How does an antibody grip a surface where charged side chains lie among aromatic rings, and where much of the chain runs in loops? Charges and backbone groups need partners when they lose their water, while rings favor close nonpolar company. This is the problem posed by a site on the cysteinyl-tRNA synthetase related protein from Hydrogenibacillus.

The target sequence is: MHYRHIGDRFDIESYKYDGKLHRRWSGNLLLADGRRIICGNDRVAVTEADGTTWTTREPAICFFDRREWFNVIAMLREDGVHFYCNISTPAEWRRGTLTYVDLDLDVRVTPDGEVEVLDKEEFRVNRERYAYPLKVVTQARRALGRLLRLIQARRPPFDPDVVHRYHARFVRLVGS

The starting binder is an antibody Fv: VH: EVQLVESGGGLIQPGGSLRLSCAASGLTSGPLNMHWVRQAPGKGLEWVSVLRPFDDKNYADSVKGRFTISRNNSKNTLYLQMNSLRAEDTAIYYCARAEPFSEFSWGQGTLVTVSS VL: DIQMTQSPSSVSASVGDRVTITCRASQGINNELAWYQQKPGKAPQLLIYAASRLASGVPPRFSGSGSGTDFTLTITSLQPEDFASYYCQQDYRSPSLTFGGGTKVEIK

Computed backbone of the complex, before any changes:
């Protein structure tokens, strides 16, 4: 995992628990330490589970962690920073791609600080459909609780100043 | 391309043991949800076992307690330890790997014959 | 466990014929059904996924339909290379892969 340099582009792939692709996109590396993987992107292709593609229309800073069971996508929009958080397995490098398993639950945070937990019904259905083992269910629930506490306390990455600093770094790396 | 190569099949007496291997090369990214599927001579496909993330192992009722699935991540190799073999375990054993977009990569199989 | 009932078990057909194979699931599986082709001595190959979507490189004479519990594979004009065994497989519930009993398409 030491072959990555700041600025390198890499693919990011999420999977459902049955091993099928959920979403593919990309980012440029902004930070990698023994735990955190932070990247930026703007106007990147996104491939959905059914193979259809679309292009993002706004800058984003993506916060991945090799031990936490969530990741955070900070989207920089005209009205401020919006956070989209996925409950997931910890991120792993696999043959140059950053990979995680999506566990259905999502949390959205508006610039005003309003918090919405999404897809609780999807989690309930997929727990049965994919037969999530108890240890996966336990980690997902624990991760949701921790994520909500970080949001409430406005701890990184939920500090907009942190997001803007990483975005400035991204612009310097890919701008001329 | 992804290639899966099974090995370890052969002739064994009832009650004996064999260990099958599935070596993977050319793997893409993603979780290694890997299956064993068997096909008795002249018969259809029968699911045997799967290994999923976090060492989550599942087995068909017909082999539960006798077969053990495992892997060695450093060698990109899936194993099936088959104990207490019976005549009805005679089959070609395939490994199959889940792929994006609902596809599986399949090996060419290894023959296991259980006969006195 | 979900059981997959496939019929017919075999069919004799000539080049150019229309062949229809059916598959019934013991409970609803939405559209999460795949069809595989297996030629003698070869591993199965995916034809159809999500009940009706053709896998890459599969000729348009193959089509799939259905949802819920009842599914159909149709070959509209049988070709010499289509003489093979065909299997449905449910893709809805993990962890197992559940296959239908198979349909052997033979030359008349």
């Amino acid at each position: 995992m030491h072959y990555r340099h700041i600025g390198d582009r890499f693919d990011i792939e999420s999977y459902k628990y049955d091993g099928k692709l959920h979403r593919r996109w990309s980012g440029n590396l902004l930070l990698a330490d023994g735990r955190r993987i932070i990247c930026g992107n703007d106007r990147v292709a996104v491939t959905e589970a059914d193979g259809t593609t679309w292009t993002t229309r706004e800058p984003a800073i993506c916060f991945f962690d090799r031990r936490e069971w969530f990741n955070v996508i900070a989207m920089l929009r005209e009205d401020g920073v919006h956070f989209y958080c996925n409950i997931s397995t910890p991120a792993e490098w696999r043959r140059g791609t950053l990979t995680y398993v999506d566990l259905d639950l999502d949390v959205r945070v508006t610039p005003d600080g309003e918090v919405e937990v999404l897809d609780k019904e999807e989690f309930r259905v997929n727990r049965e459909r994919y037969a999530y083992p108890l240890k996966v269910v336990t980690q997902a629930r624990r991760a949701l609780g921790r994520l909500l506490r970080l949001i409430q306390a406005r701890r990184p990455p939920f500090d907009p100043d942190v997001v803007h600093r990483y975005h400035a770094r991204f612009v310097r790396l890919v701008g001329s | 391309e992804v290639q899966l190569v099974e090995s370890g099949g052969g002739l064994i007496q009832p009650g004996g043991s064999l260990r099958l291997s599935c070596a993977a090369s050319g793997l893409t990214s993603g979780p290694l949800n890997m299956h064993w599927v068997r096909q008795a001579p002249g018969k259809g496909l029968e699911w045997v076992s799967v290994l999923r993330p976090f060492d989550d192992k599942n087995y068909a009722d017909s082999v539960k307690g006798r077969f053990t699935i495992s892997r060695n991540n450093s060698k990109n190799t899936l194993y099936l330890q088959m104990n207490s073999l019976r005549a009805e375990d005679t089959a070609i054993y395939y490994c199959a790997r889940a792929e994006p977009f609902s596809e599986f990569s399949w090996g060419q199989g290894t023959l296991v014959t259980v006969s006195s | 466990d979900i059981q997959m009932t496939q019929s017919p078990s075999s069919v004799s057909a000539s080049v150019g014929d229309r062949v229809t194979i059916t598959c019934r699931a013991s409970q609803g599986i939405n559209n999460e059904l795949a069809w595989y082709q297996q030629k003698p001595g070869k591993a199965p190959q995916l034809l159809i996924y999500a009940a009706s979507r053709l896998a890459s490189g599969v000729p348009p004479r193959f089509s799939g339909s259905g949802s819920g519990t009842d599914f159909t594979l149709t070959i509209t004009s049988l070709q010499p290379e289509d003489f093979a065994s065909y299997y449905c497989q449910q893709d809805y519930r993990s962890p197992s892969l559940t296959f239908g009993g198979g349909t052997k398409v033979e030359i008349k």

Binder residues are marked heavy or light and numbered sequentially along each chain; unmarked residues are the target's. All structures and outcomes here are computed, not measured. Each round alters the best design so far, the incumbent.

Heavy R52, in CDR-H2, rests against Y17 and hydrogen bonds to the backbone of Y130 and A131. If we introduce heavy R52Y, should we expect the binder to improve? No, expect a steep decline. The variant cannot be placed reliably on the target. Tyrosine offers a ring for packing, but its single hydroxyl probably cannot replace arginine's several hydrogen bond donors.

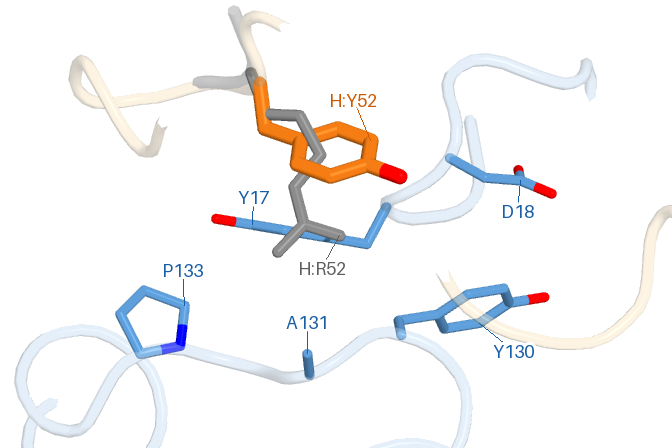
Heavy R52Y near Y17, Y130 and A131, with the old side chain gray, the new one orange and target residues blue. The close-ups each come from a single predicted structure, whose polar contacts are dashed; the text goes by what most predictions agree on, which may be fewer bonds.

Heavy R52M replaces the same arginine, while heavy E99Y changes a CDR-H3 residue that only grazes G19 and K20. Is the pair good or bad for binding? Very bad, the prediction says, and no dependable binding geometry emerges. Methionine is long and flexible, but its side chain donates no hydrogen bonds. That may explain the loss, though the two substitutions cannot be separated.

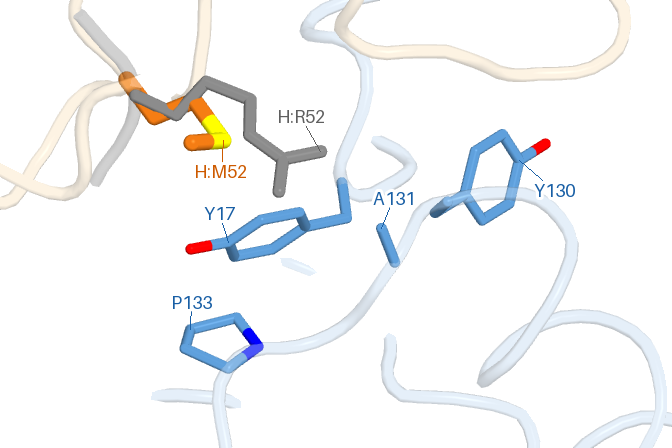
Heavy R52M, laid onto the earlier design's pose, beside Y17, Y130 and A131.

Heavy L32 in CDR-H1 brushes R94, and light Y92 in CDR-L3 lies against R129, bonding to it through its own backbone. Could heavy L32P with light Y92Q cost the binder some grip? No, the predicted grip stays about as before, and the starting design remains the incumbent. The proline settles against R94, the glutamine keeps both contacts with R129, and heavy A98 loses touch with G19. A backbone bond needs no particular side chain, which may explain the tolerance at light 92.

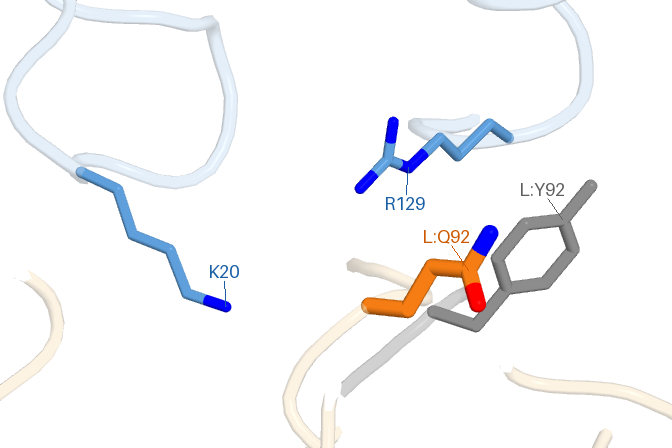
Light Y92Q with target K20 and R129.

Heavy R52V puts a small, branched side chain where arginine reaches Y17, Y130 and A131. Is it predicted to strengthen or weaken binding? To weaken it greatly. The model finds no convincing arrangement for the complex, and valine presumably lacks both the reach and the polarity to engage the target backbone.

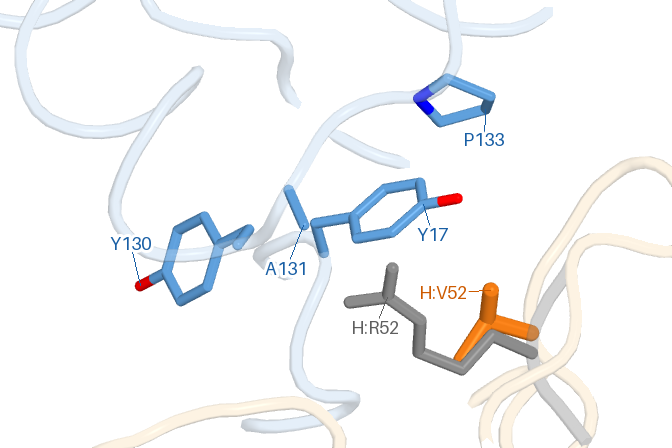
Heavy R52V with target Y17, Y130, A131 and P133.

Heavy S29 in CDR-H1 hydrogen bonds to E13 and touches T97. Does a variant combining heavy S29Y with heavy R52I, at the arginine beside Y17, hold on more tightly? Seemingly not; its predicted grip loosens sharply. Its placement is too uncertain to read contacts from. Losing the arginine could account for this, so the round says little about tyrosine at heavy 29.

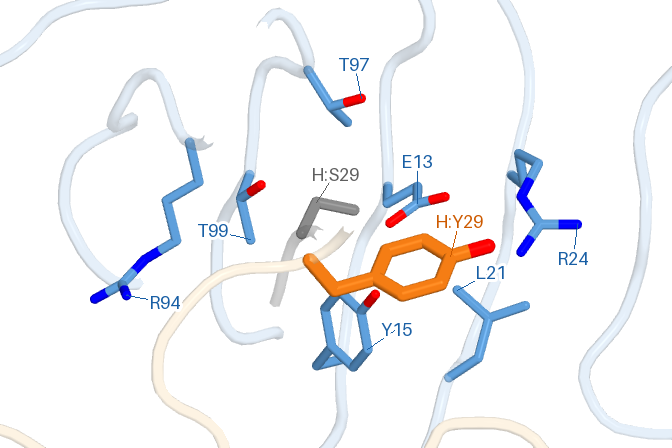
Heavy S29Y, laid onto the earlier design's pose, near E13, Y15, R94 and T97.

In CDR-H2, heavy F54 leans on W69 and T89 and bonds through its backbone to K135, while heavy N58 has no lasting target contact. If we introduce heavy F54L and heavy N58H, should we expect improvement? Yes, improvement is expected, and both enter the incumbent. Leucine keeps the W69 contact and the backbone bond and also presses against K135; histidine finds no steady partner. Nearby, heavy P53 gains contact with V101, and heavy D56 loses its hydrogen bond to Y17. The smaller leucine may let the loop seat better, but neither substitution is tested alone.

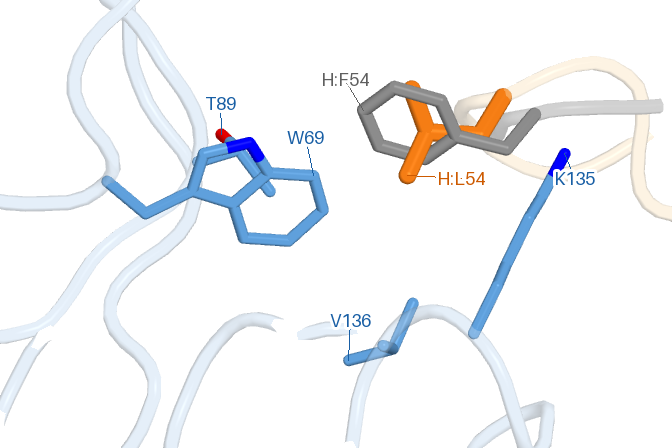
Heavy F54L among target W69, T89, K135 and V136.

Heavy A98 in CDR-H3 sits against G19. Is heavy A98V good or bad for binding? Neither, by prediction, so alanine stays. Valine still meets G19, while heavy L27 loses a backbone bond to R95 and light S94 loses contact with Y130. The extra bulk seems to fit without finding anything new to hold.

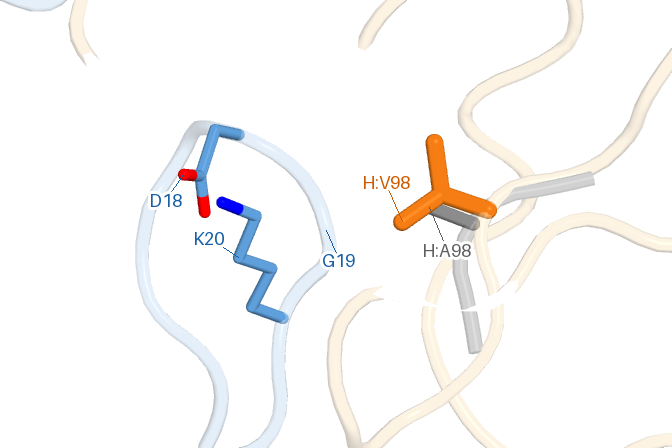
Heavy A98V beside target D18, G19 and K20.

Further along CDR-H3, heavy S102 makes only glancing contact with K20 in the incumbent. Could heavy S102G cost the binder some grip? No, the modelled grip tightens, and the substitution is carried forward. Glycine also just skims K20, so the local contact does not explain the gain. Elsewhere, heavy P100 trades packing against L21 for Y15, and heavy N76 replaces heavy L27 as a hydrogen bond partner of R95. Glycine's backbone freedom may allow the loop a better fit.

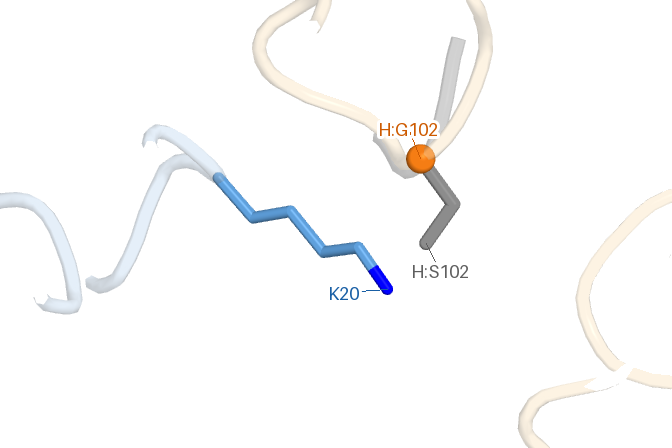
Heavy S102G next to target K20.

Light R93 in CDR-L3 forms a salt bridge with E128. Is light R93H predicted to strengthen or weaken binding? Neither; predicted binding stays about the same, and the incumbent stands. Histidine gives up the bridge and scarcely reaches R129, and heavy N33 loses its bond to the D18 backbone. Salt bridges often barely repay the cost of shedding water, which may be the case here.

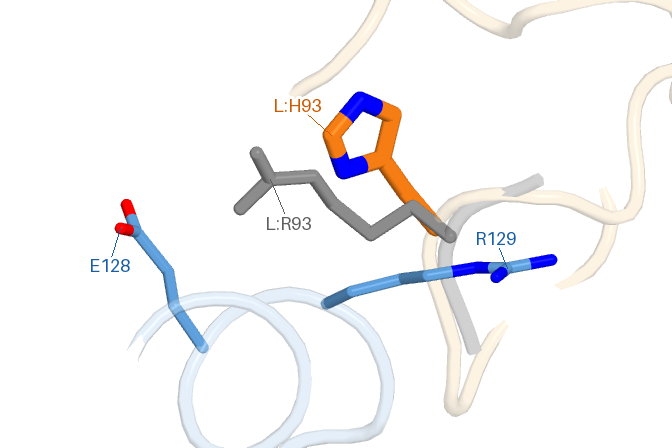
Light R93H with target E128 and R129.

Heavy G30 bonds through its backbone to R94. Light S94 touches Y130 and shares a backbone-to-backbone hydrogen bond with R129. Does a variant with heavy G30S and light S94L hold on more tightly? Seemingly yes, by prediction, and it becomes the incumbent. The new serine lies against R94 in place of the earlier bond, and heavy N76 lets go of R95. Leucine keeps the R129 bond and spans both Y130 and D18. Broader packing is a plausible reason, though this round alone cannot divide the credit.

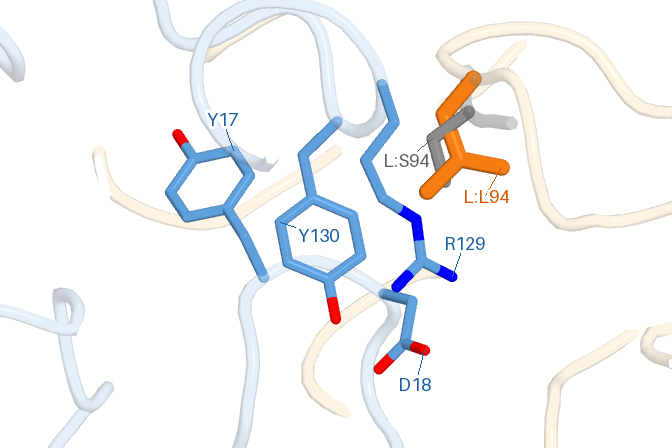
Light S94L among target Y17, D18, R129 and Y130.

Light L94 now contacts D18 and Y130 and bonds to the R129 backbone. If we introduce light L94A, should we expect the binder to improve? No, expect a decline, so leucine stays. Alanine retains the backbone bond and Y130 but no longer reaches D18. New contacts from heavy S29 to R94 and from light R53 to the D50 backbone do not make up the difference. As a lone substitution, this suggests that leucine's bulk does useful work.

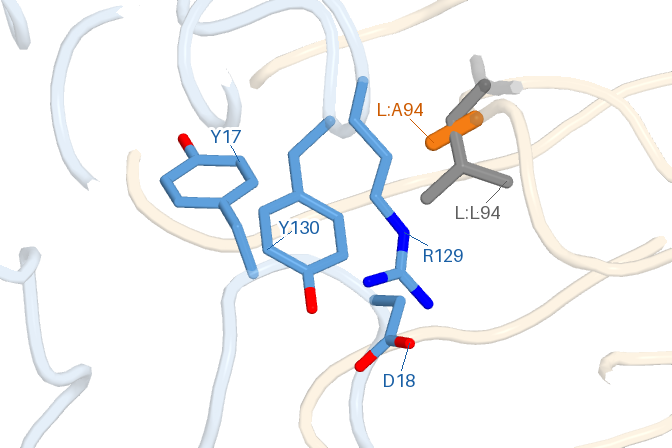
Light L94A with target Y17, D18, R129 and Y130.

Heavy P53 nestles against Y17 and V101, with a backbone bond to Y17. Heavy L54 meets W69, with a backbone bond to K135. Are heavy P53V and heavy L54T together good or bad for binding? They are predicted to be very bad, and both are dropped. Valine hardly reaches V101, and although threonine touches and hydrogen bonds to Y17, both backbone bonds and the W69 contact disappear. Proline's rigidity, leucine's nonpolar surface or both probably keep this loop seated.

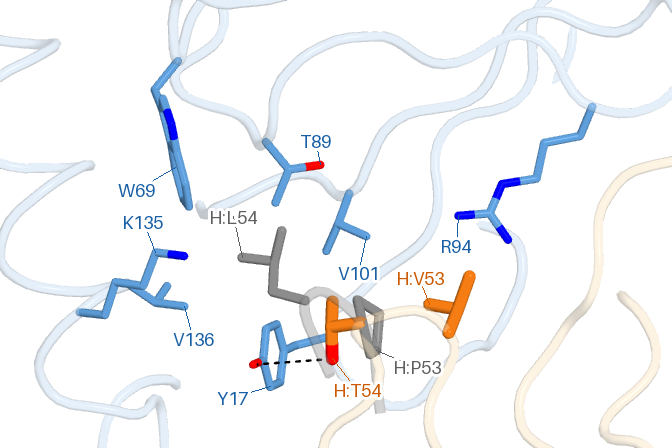
Heavy P53V and heavy L54T near target Y17, W69, V101 and K135.

In the incumbent, heavy R52 still lies on Y17 and bonds to the backbone of Y130 and A131. Could heavy R52S, a polar replacement, cost the binder some grip? Yes, the predicted grip loosens drastically, leaving no trustworthy model of the complex, and arginine stays. Serine can donate a hydrogen bond but is probably far too short to deliver it here.

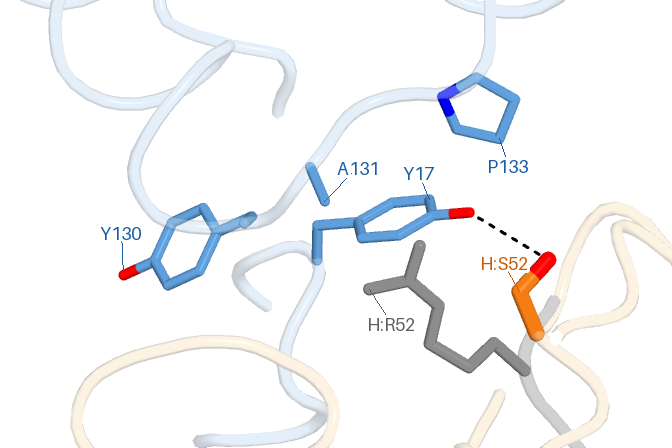
Heavy R52S beside target Y17, Y130, A131 and P133.

Heavy S30 rests on R94, and light L94 on D18 and Y130. Is heavy S30G with light L94A predicted to strengthen or weaken binding? To weaken it, so neither is kept. Glycine only brushes E13, Y15 and R94, and alanine again misses D18. Heavy L54 also loses its bond to K135, and heavy F101 its contact with A49. Since light L94A is unfavorable alone, the value of serine at heavy 30 remains unsettled.

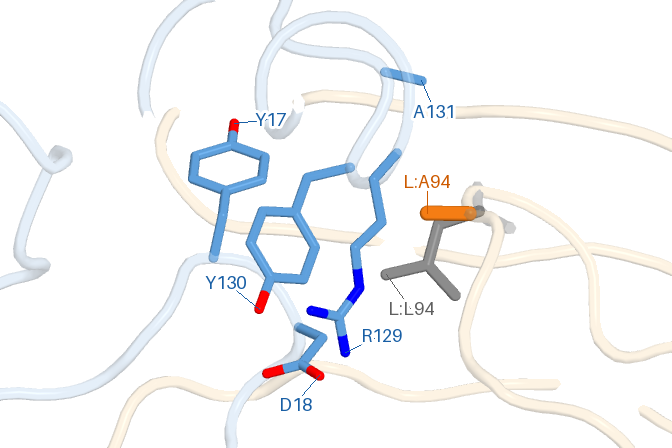
Light L94A near target D18, R129, Y130 and A131.

The best design overall carries heavy G30S, F54L, N58H and S102G together with light S94L. It is predicted to be far better than the start, and its interface is modelled with confidence.

Its sequence is: VH: EVQLVESGGGLIQPGGSLRLSCAASGLTSSPLNMHWVRQAPGKGLEWVSVLRPLDDKHYADSVKGRFTISRNNSKNTLYLQMNSLRAEDTAIYYCARAEPFGEFSWGQGTLVTVSS VL: DIQMTQSPSSVSASVGDRVTITCRASQGINNELAWYQQKPGKAPQLLIYAASRLASGVPPRFSGSGSGTDFTLTITSLQPEDFASYYCQQDYRLPSLTFGGGTKVEIK

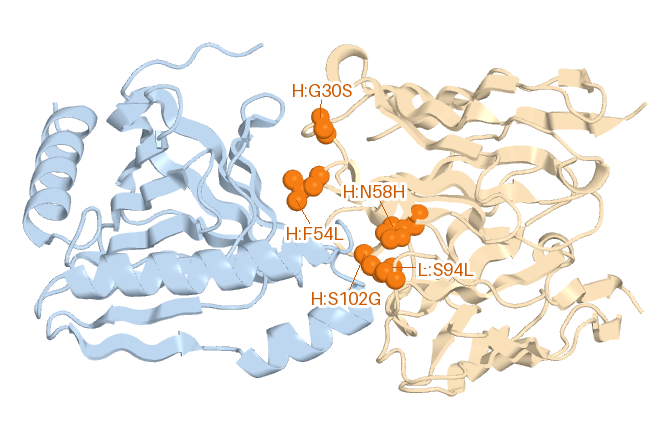
The whole final complex, with the target pale blue, the binder pale orange and side chains that differ from the start as orange spheres.

What, then, does this target want? Above all, the predictions favor arginine at heavy 52, long enough to lie on Y17 and donate hydrogen bonds to the backbone of Y130 and A131. Beside it they favor proline at heavy 53 and leucine at heavy 54, against Y17, V101 and W69. They prefer a leucine-sized side chain at light 94, spanning D18 and Y130, and glycine over serine at heavy 102. The modelled interface also includes heavy N33 bonding to the Y17 and D18 backbone, heavy F101 against L21, T47, A49 and G51, and light E32 and light D91 pairing with K20, though no substitution tests these.

The substitutions tried at heavy 32 and 98 and light 92 and 93 make little predicted difference. The predictions argue against trading heavy R52 for an aromatic, aliphatic or short polar residue, replacing heavy 53 and 54 together with valine and threonine, or trimming light 94 to alanine.